Mutating an antibody Fv against a DUF1255 family protein

The target is a DUF1255 family protein from Bacteroidota.

Target sequence: MFKLRRYHGDRVQSLTYEQNGEAASVGIMSPGEYEFGAMEKETTTVCSGEIAVKVGNETEWKTYKKGETFVVPSHTNFKMKVTGMSTYFCKYGE

Starting Fv, with the heavy and light chains each numbered sequentially: VH: QVQLVQSGAEVKKPGASVKVSCKASGYTPTYQIDNWVRQAPGQGLEWMGEIHDLEEATYYDEKFQGRVTMTRDTSISTAYMELSRLRSDDTAVYYCARLEFLLRSDRDYWGQGTTVTVSS VL: DIQMTQSPSFLSASVGDRVTITCRASQSHRKYRAWYQQKPEKAPKRLIYKASERDSGVPSRFSGSGSGTEFTLTISSLQPEDFATYYCQQRSRIDATFGQGTKLEIK

The predicted pose of the binder on its target:
């Protein structure tokens, strides 16, 4: 079972699924800057393009490229910024 | 502390729409999810959907897809739930509930409920 | 499609009793489980979140446990104010579902 999720006026979309009690998403982002909140830990790998990220109260953008992974702790807000179409894979939970 | 105050009771005819408001008071420093839950007379709790603050995203239960719209006006700290094409079995108390995520904990707040009666 | 089933649906007990309410999900494992208490004509109040964490102000006689498709609420010594209807909830990235409820009445 999976569900289409639409964010930020459809500028970000994902297919989110659960399997064996674990949740994951495959997502695509149009150019822009977006805010998100992590209810649980999120581990995100960039599949194509580049994604700049600020986690929580961080003041500097850190840029992640294809194959690179970043982690957002549970109960943490974060920002993502992309200048070109970018895709990602996100796993939820520990 | 946050208090959620909902709009007053409504009486509607079949085929009409209803829009329930939920105004938050107090400090809201972090990520929020506003849920809408209804309860028909003598029945259990039924989750209708949610709207995420930062993600500007909505998630609706299958039963309400195509009939429900959830929105927020952050300038006045108010969430809305609109249900269209009402039927008699939509008669229920409608609750807003806010889940706030803090650094080390979650907070859960409920509005007082809004009674919607659908009758001829 | 996904169902939450509570057992029992109805429970009669005395002050001082230990009671256990069980909730089962029909399909997938869910990490975020909650328990709610609702008294007549009142909004629900959350007691337990993240399966076992007590909400602020919730007495220590309430405890939650479990994982996978099954989780429980235990009240170790019933008090007069505990007679209410109890709901489990699971939440995920794709849905949120309440159990059908357990009405706990005084014997």
């Amino acid at each position: 079972m999976f569900k289409l999720r639409r964010y930020h006026g459809d500028r970000v979309q994902s297919l989110t699924y659960e399997q064996n009690g674990e949740a994951a998403s495959v997502g695509i982002m149009s150019p822009g800057e977006y805010e998100f909140g992590a209810m649980e830990k999120e581990t995100t790998t960039v599949c194509s393009g580049e994604i700049a990220v600020k986690v929580g109260n961080e003041t500097e953008w850190k840029t992640y490229k294809k194959g690179e992974t970043f982690v957002v702790p549970s109960h943490t807000n974060f920002k993502m910024k992309v200048t070109g179409m970018s895709t990602y894979f996100c796993k939820y939970g520990e | 502390q946050v208090q959620l105050v909902q709009s007053g009771a409504e009486v509607k005819k079949p085929g009409a729409s209803v829009k329930v408001s939920c105004k938050a008071s107090g400090y809201t420093p972090t990520y929020q999810i506003d849920n809408w839950v209804r309860q028909a007379p003598g029945q259990g709790l039924e989750w209708m959907g949610e709207i995420h603050d930062l993600e500007e995203a909505t998630y609706y239960d299958e039963k309400f897809q195509g009939r429900v719209t959830m929105t927020r006006d952050t300038s006045i700290s108010t969430a809305y739930m609109e249900l269209s094409r009402l039927r008699s079995d939509d008669t229920a108390v409608y609750y807003c509930a806010r889940l706030e995520f803090l650094l080390r904990s979650d907070r859960d707040y409920w509005g007082q409920g809004t009674t919607v009666t659908v009758s001829s | 499609d996904i169902q939450m089933t509570q057992s029992p649906s109805f429970l009669s007990a005395s002050v001082g009793d230990r009671v256990t309410i069980t909730c089962r999900a029909s399909q997938s494992h869910r990490k975020y489980r909650a328990w709610y208490q609702q008294k007549p004509e009142k909004a629900p109040k959350r007691l337990i979140y993240k399966a076992s964490e007590r909400d602020s102000g919730v007495p220590s006689r309430f405890s939650g446990s479990g994982s996978g498709t099954e989780f429980t609420l235990t009240i170790s010594s019933l008090q007069p104010e505990d007679f209410a209807t109890y709901y489990c909830q699971q939440r995920s990235r794709i849905d949120a579902t309440f159990g059908q409820g357990t009405k706990l009445e005084i014997k």

All structures and binding outcomes here are computed predictions, not measurements.

The first candidate, heavy H52R + light R93T, ranks better than the starting design. Heavy position 52, in CDR-H2, has no lasting contact with the target as either histidine or arginine. In CDR-L3, light Thr93 keeps the backbone hydrogen bond to target Arg5 and the packing against target Tyr92, but gives up the arginine's salt bridge to target Glu42. These contacts do not explain the gain, and neither mutation can be credited alone. The candidate becomes the current lead, and each new candidate is built on and compared with the lead of the moment.

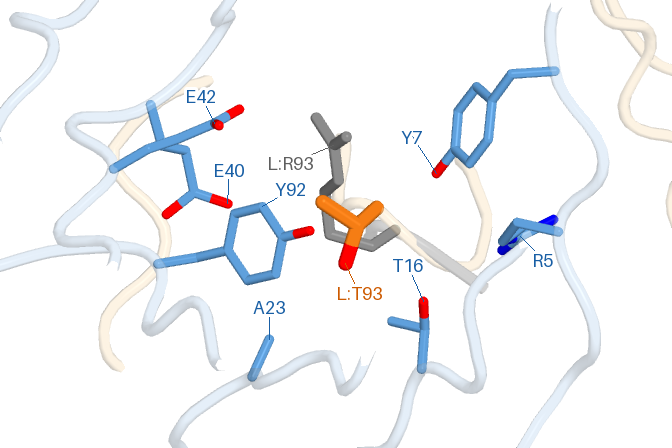
Light R93T near target Arg5, Glu42 and Tyr92, with the old side chain in gray, the new one in orange and target residues in blue. These views use one predicted model apiece and draw its polar contacts as dashes; the text follows the consensus of the predictions, so the two can differ.

With heavy E55Q + light Y32R, the modelled interface deteriorates. In CDR-H2, heavy Gln55 still lies against target Tyr7 and Phe36, but the backbone hydrogen bonds from heavy positions 54 and 55 to target His8 disappear. In CDR-L1, light Arg32 preserves the tyrosine's contacts with target Met39 and His75 and adds a salt bridge to target Glu40. The looser hold on the His8 loop may outweigh that new charge pair. Neither mutation is kept.

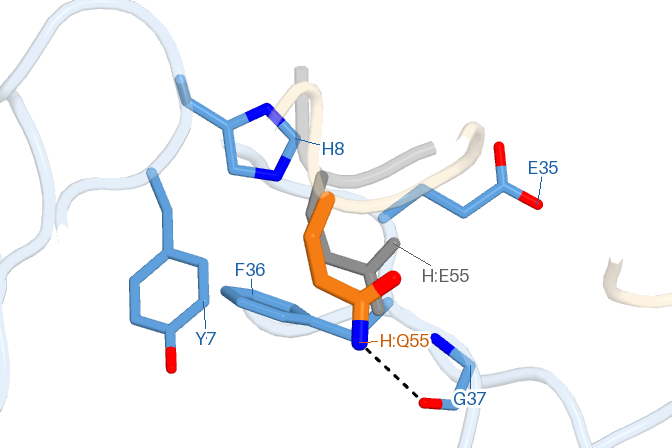
Heavy E55Q beside target Tyr7, His8, Phe36 and Gly37.

Heavy F101I + heavy S105F + light R91H leaves the ranking about the same. In CDR-H3, heavy Ile101 takes over the packing on target Met39, while heavy Phe105 loses the serine's faint contact with target His75. In CDR-L3, light His91 only grazes Met39, where the longer arginine rests against it. Changes elsewhere may offset one another: light Lys50 gains a hydrogen bond to target His75, for example, as heavy Leu54 loses one to target His8. The current lead stands.

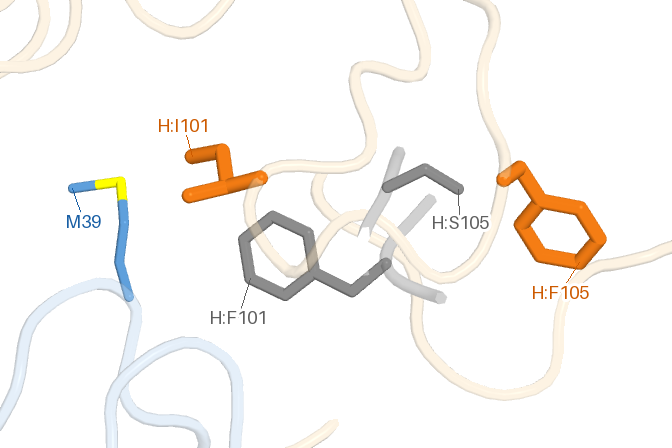
Heavy F101I + heavy S105F with target Met39, the old binder overlaid on the new pose.

Light T93Y makes little difference to the predicted stability of the complex. The tyrosine retains the threonine's contacts, reaches target Ala23 and Glu40, and adds a backbone hydrogen bond to target Glu18. A larger side chain can evidently touch more of the target without ranking better, and light Thr93 stays.

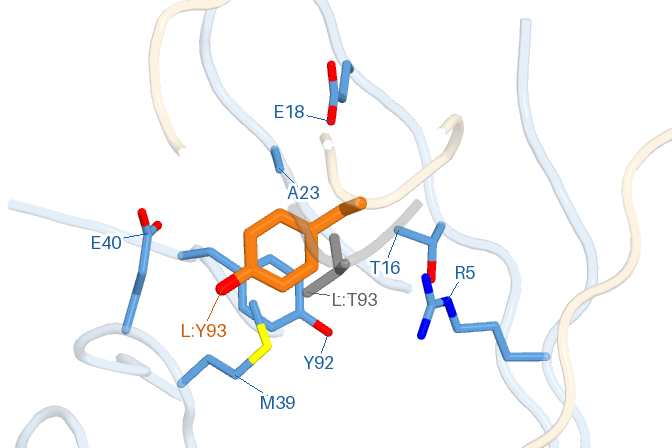
Light T93Y among target Arg5, Glu18, Ala23, Glu40 and Tyr92.

The candidate with heavy E55L is expected to be a weaker binder. Heavy Glu55 packs against target Tyr7 and Phe36 and hydrogen bonds to the target backbone at His8 and Gly37. The leucine variant cannot be placed reliably, so its contacts are unknown. Because leucine's side chain cannot hydrogen bond, lost polarity is a possible cause. Glutamine also appears in a lower-ranked candidate, hinting that the charge itself may matter. The glutamate is retained.

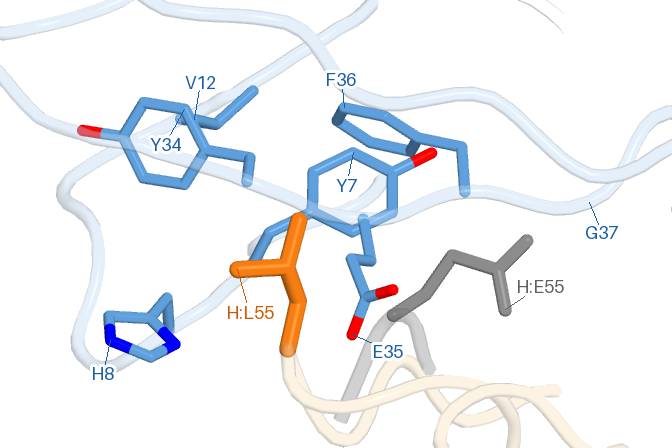
Heavy E55L with target Tyr7, His8, Phe36 and Gly37.

Heavy F101L is predicted to stabilize the complex. The phenylalanine packs against target Met39, whereas the leucine meets both Met39 and target His75. Its branched, nonpolar tip may fit this spot better than a flat ring does. Shape seems to count, since isoleucine reaches only Met39, although it is tested alongside other mutations. Heavy Leu101 joins the current lead.

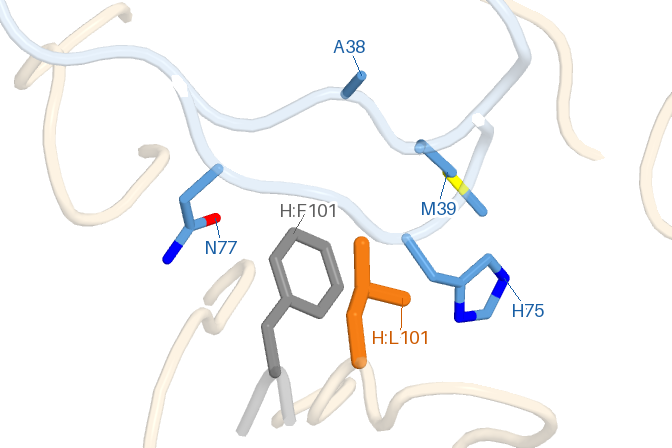
Heavy F101L near target Ala38, Met39, His75 and Asn77.

Light I94L, in CDR-L3, ranks about level with the current lead. Both isomers lie against target Lys3, Thr16 and Glu18, and leucine also touches target Tyr17. This strand surface appears to accept either aliphatic shape. The mutation is not carried forward from this candidate.

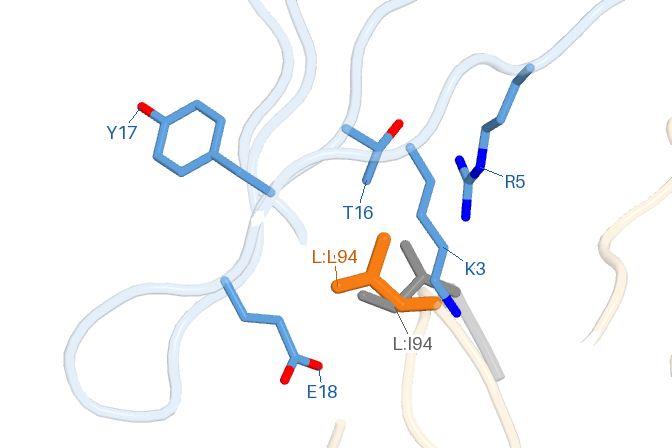
Light I94L against target Lys3, Thr16, Tyr17 and Glu18.

When heavy L102S + light Y32R + light I94L are made together, the modelled interface improves. In CDR-H3, heavy Leu102 only brushes target His75, while Ser102 hydrogen bonds to it through its backbone, perhaps because a smaller side chain lets the loop settle closer. Light Arg32 keeps the packing on target Met39 and the hydrogen bond to its backbone, and it hydrogen bonds to His75 where the tyrosine in this lead only packs. Light Leu94 touches the same residues as isoleucine. The polar contacts around His75 are a plausible source of the gain, but no single mutation is shown to be responsible. All three enter the current lead.

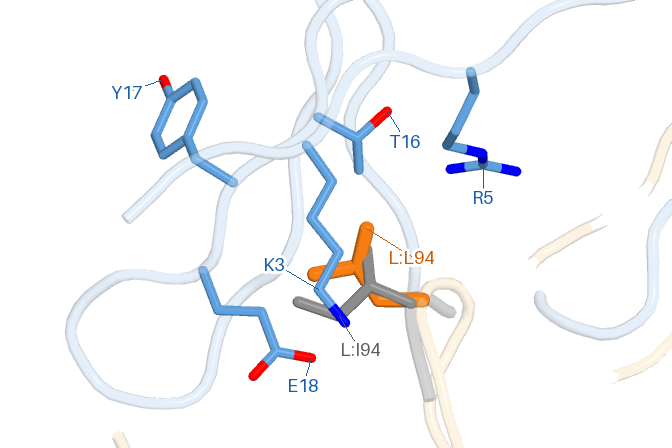
Light I94L with target Lys3, Arg5, Thr16 and Glu18.

Heavy Y31N, in CDR-H1, is predicted to destabilize the complex. The tyrosine rests on target Gly37, whereas the asparagine packs against and hydrogen bonds to target Asn77. Some contacts form elsewhere, but hydrogen bonds from heavy Tyr59 to target Arg5 and from heavy Ser105 to target His75 are lost. Glycine leaves the backbone exposed, and a broad ring probably covers it better than a short amide can. Heavy Tyr31 stays.

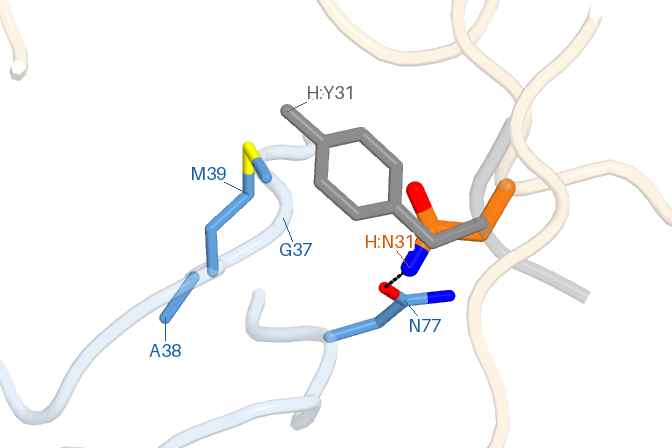
Heavy Y31N beside target Gly37, Met39 and Asn77.

The pairing heavy Y31N + light T93Y ranks worse. Heavy Asn31 again trades target Gly37 for Asn77. Light Tyr93 spreads onto target Ala23 and Glu40 and hydrogen bonds to target Glu18 and Glu40, while heavy Ser105 and Asp106 lose contact with target His75. This agrees with the single mutations, suggesting that extra contact at light 93 does not make up for the missing ring at heavy 31. Both are set aside.

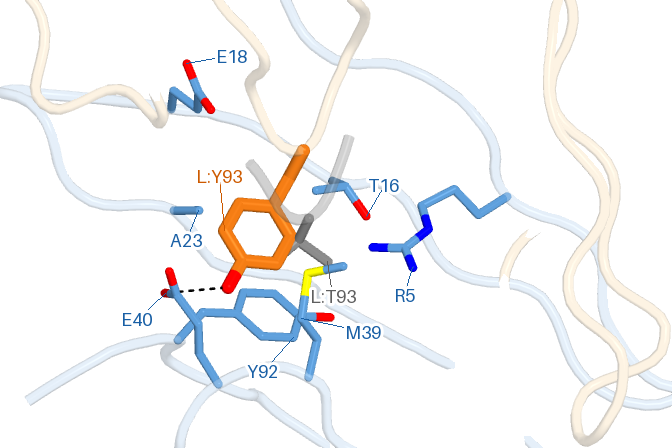
Light T93Y near target Glu18, Ala23, Glu40 and Tyr92.

Heavy A57S, in CDR-H2, gives a candidate expected to be a stronger binder. The serine keeps the alanine's packing on target Tyr7 and adds hydrogen bonds to target Arg5 and the backbone of target Arg6. Nearby, heavy Glu50 forms a salt bridge with Arg5, heavy Arg52 packs against that same residue, and heavy Glu56 pairs backbone to backbone with target His8. Heavy Tyr59 releases Arg5, and light Ser92 loses its hydrogen bond to target Glu18. A hydroxyl adds little bulk and seems to organize a better polar network along this strand. This becomes the current lead.

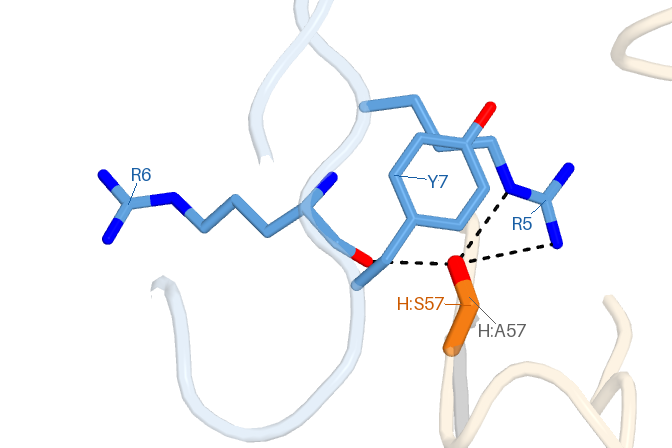
Heavy A57S alongside target Arg5, Arg6 and Tyr7.

Light T93Y + light D95G, both in CDR-L3, makes the modelled interface deteriorate. Light Tyr93 stays on target Tyr92 and gains a backbone hydrogen bond to target Arg5. Glycine, however, removes the salt bridge from light Asp95 to target Lys3. The bridge from light Asp1 to that lysine also goes, as does the hydrogen bond from heavy Ser57 to target Arg5. Since T93Y alone is neutral on an earlier lead, the lost charge or added flexibility at light 95 is the likelier cause. The lead is unchanged.

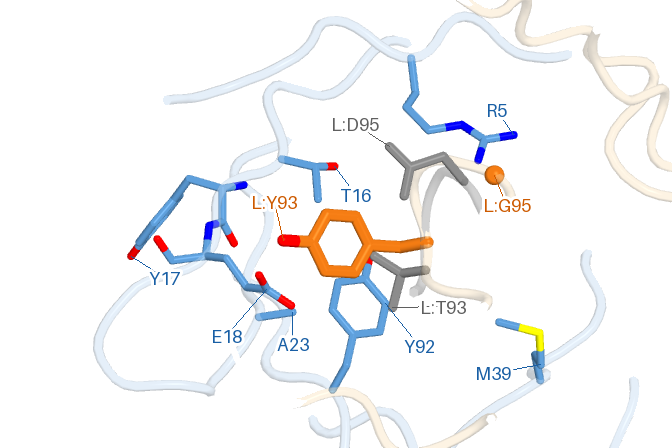
Light T93Y + light D95G with target Arg5, Glu18 and Tyr92.

Heavy Y31D + heavy D106S is predicted to destabilize the complex. Like asparagine, heavy Asp31 bonds to target Asn77, abandoning the tyrosine's packing on target Gly37 and Met39 and its hydrogen bond to the Gly37 backbone. In CDR-H3, heavy Ser106 loses a marginal contact with target His75. Other residues of that loop gain contacts, but the CDR-H2 network at target Arg5 and Arg6 thins. The result again fits a preference for the ring at heavy 31, though the second mutation may contribute. Neither is adopted.

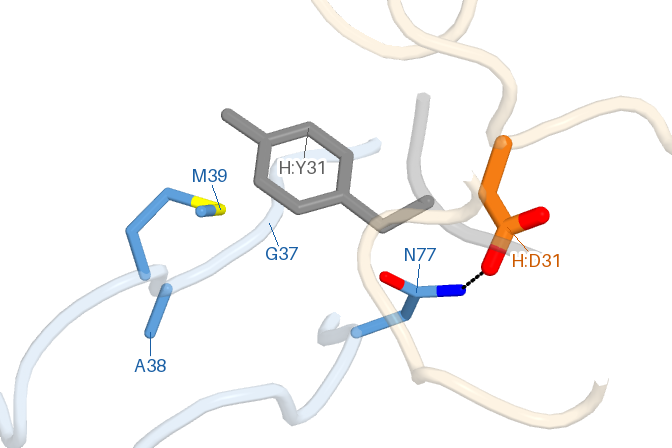
Heavy Y31D near target Gly37, Met39 and Asn77.

Combining heavy Y59E + light T93M yields a candidate that ranks worse. In CDR-H2, heavy Glu59 keeps the packing on target Lys3 and forms salt bridges to target Lys3 and Arg5. Light Met93 reaches target Ala23 as well as Tyr92. Although hydrogen bonds appear elsewhere, heavy Glu50 and Arg52 lose their hold on target Arg5, and heavy Glu56 loses its backbone bond to target His8. The new glutamate may be competing for an arginine that already has a partner. The current lead remains.

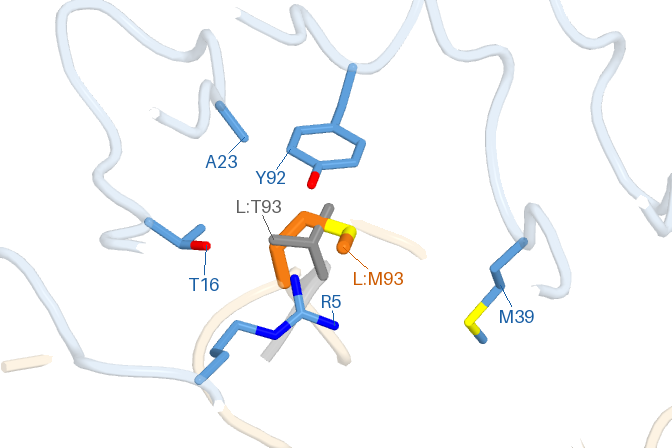
Light T93M among target Arg5, Ala23 and Tyr92.

With light S92T, in CDR-L3, the modelled interface is about as good as before. Serine and threonine both only skim target Glu18 and Met39, so the added methyl group seems to find little to pack against. Salt bridges from light Lys31 to target Glu18 and from light Arg32 to target Glu40 vanish without a clear penalty. The serine is kept.

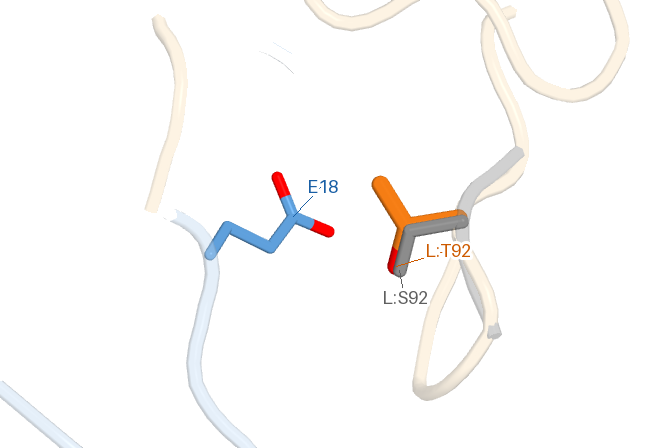
Light S92T next to target Glu18.

The best design overall is the lead established by heavy A57S. It carries heavy H52R + A57S + F101L + L102S and light Y32R + R93T + I94L. It ranks far better than the starting design, and its interface is predicted with confidence.

Final sequence: VH: QVQLVQSGAEVKKPGASVKVSCKASGYTPTYQIDNWVRQAPGQGLEWMGEIRDLEESTYYDEKFQGRVTMTRDTSISTAYMELSRLRSDDTAVYYCARLELSLRSDRDYWGQGTTVTVSS VL: DIQMTQSPSFLSASVGDRVTITCRASQSHRKRRAWYQQKPEKAPKRLIYKASERDSGVPSRFSGSGSGTEFTLTISSLQPEDFATYYCQQRSTLDATFGQGTKLEIK

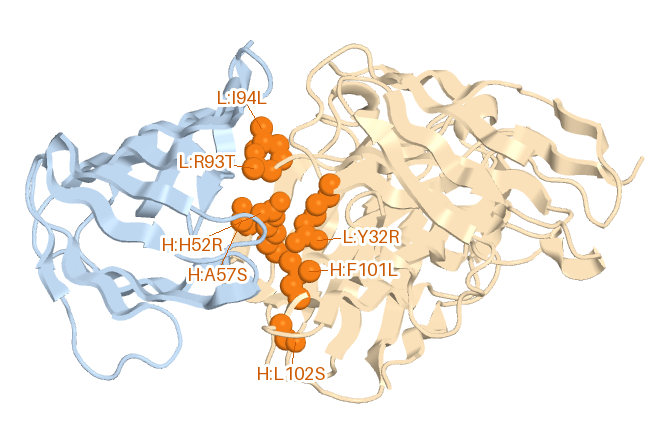
The whole final complex, with the target in pale blue, the binder in pale orange and the side chains that differ from the start as orange spheres.

Along target Lys3 to His8, the predictions favor a connected polar network. It uses a small hydroxyl side chain at heavy 57, glutamate at heavy 50 facing target Arg5, and aspartates at light 1 and 95 facing target Lys3. Heavy Glu55 lies on target Tyr7 and Phe36 and, with heavy Glu56, pairs with the backbone of target His8.

Around target Gly37, Met39 and His75, they favor a close fit, with tyrosine at heavy 31 and leucine at heavy 101, each supported by a single mutation. Serine at heavy 102 and arginine at light 32 hydrogen bond to His75, though they are favored only as part of a combination. Light 94 accepts leucine or isoleucine, light 92 serine or threonine, and threonine suffices at light 93.

The predictions argue against short polar residues at heavy 31 and leucine at heavy 55. Less directly, they warn against removing the acid at light 95 or adding one at heavy 59. For this target, added bulk or a new salt bridge should always be weighed against the contacts it displaces.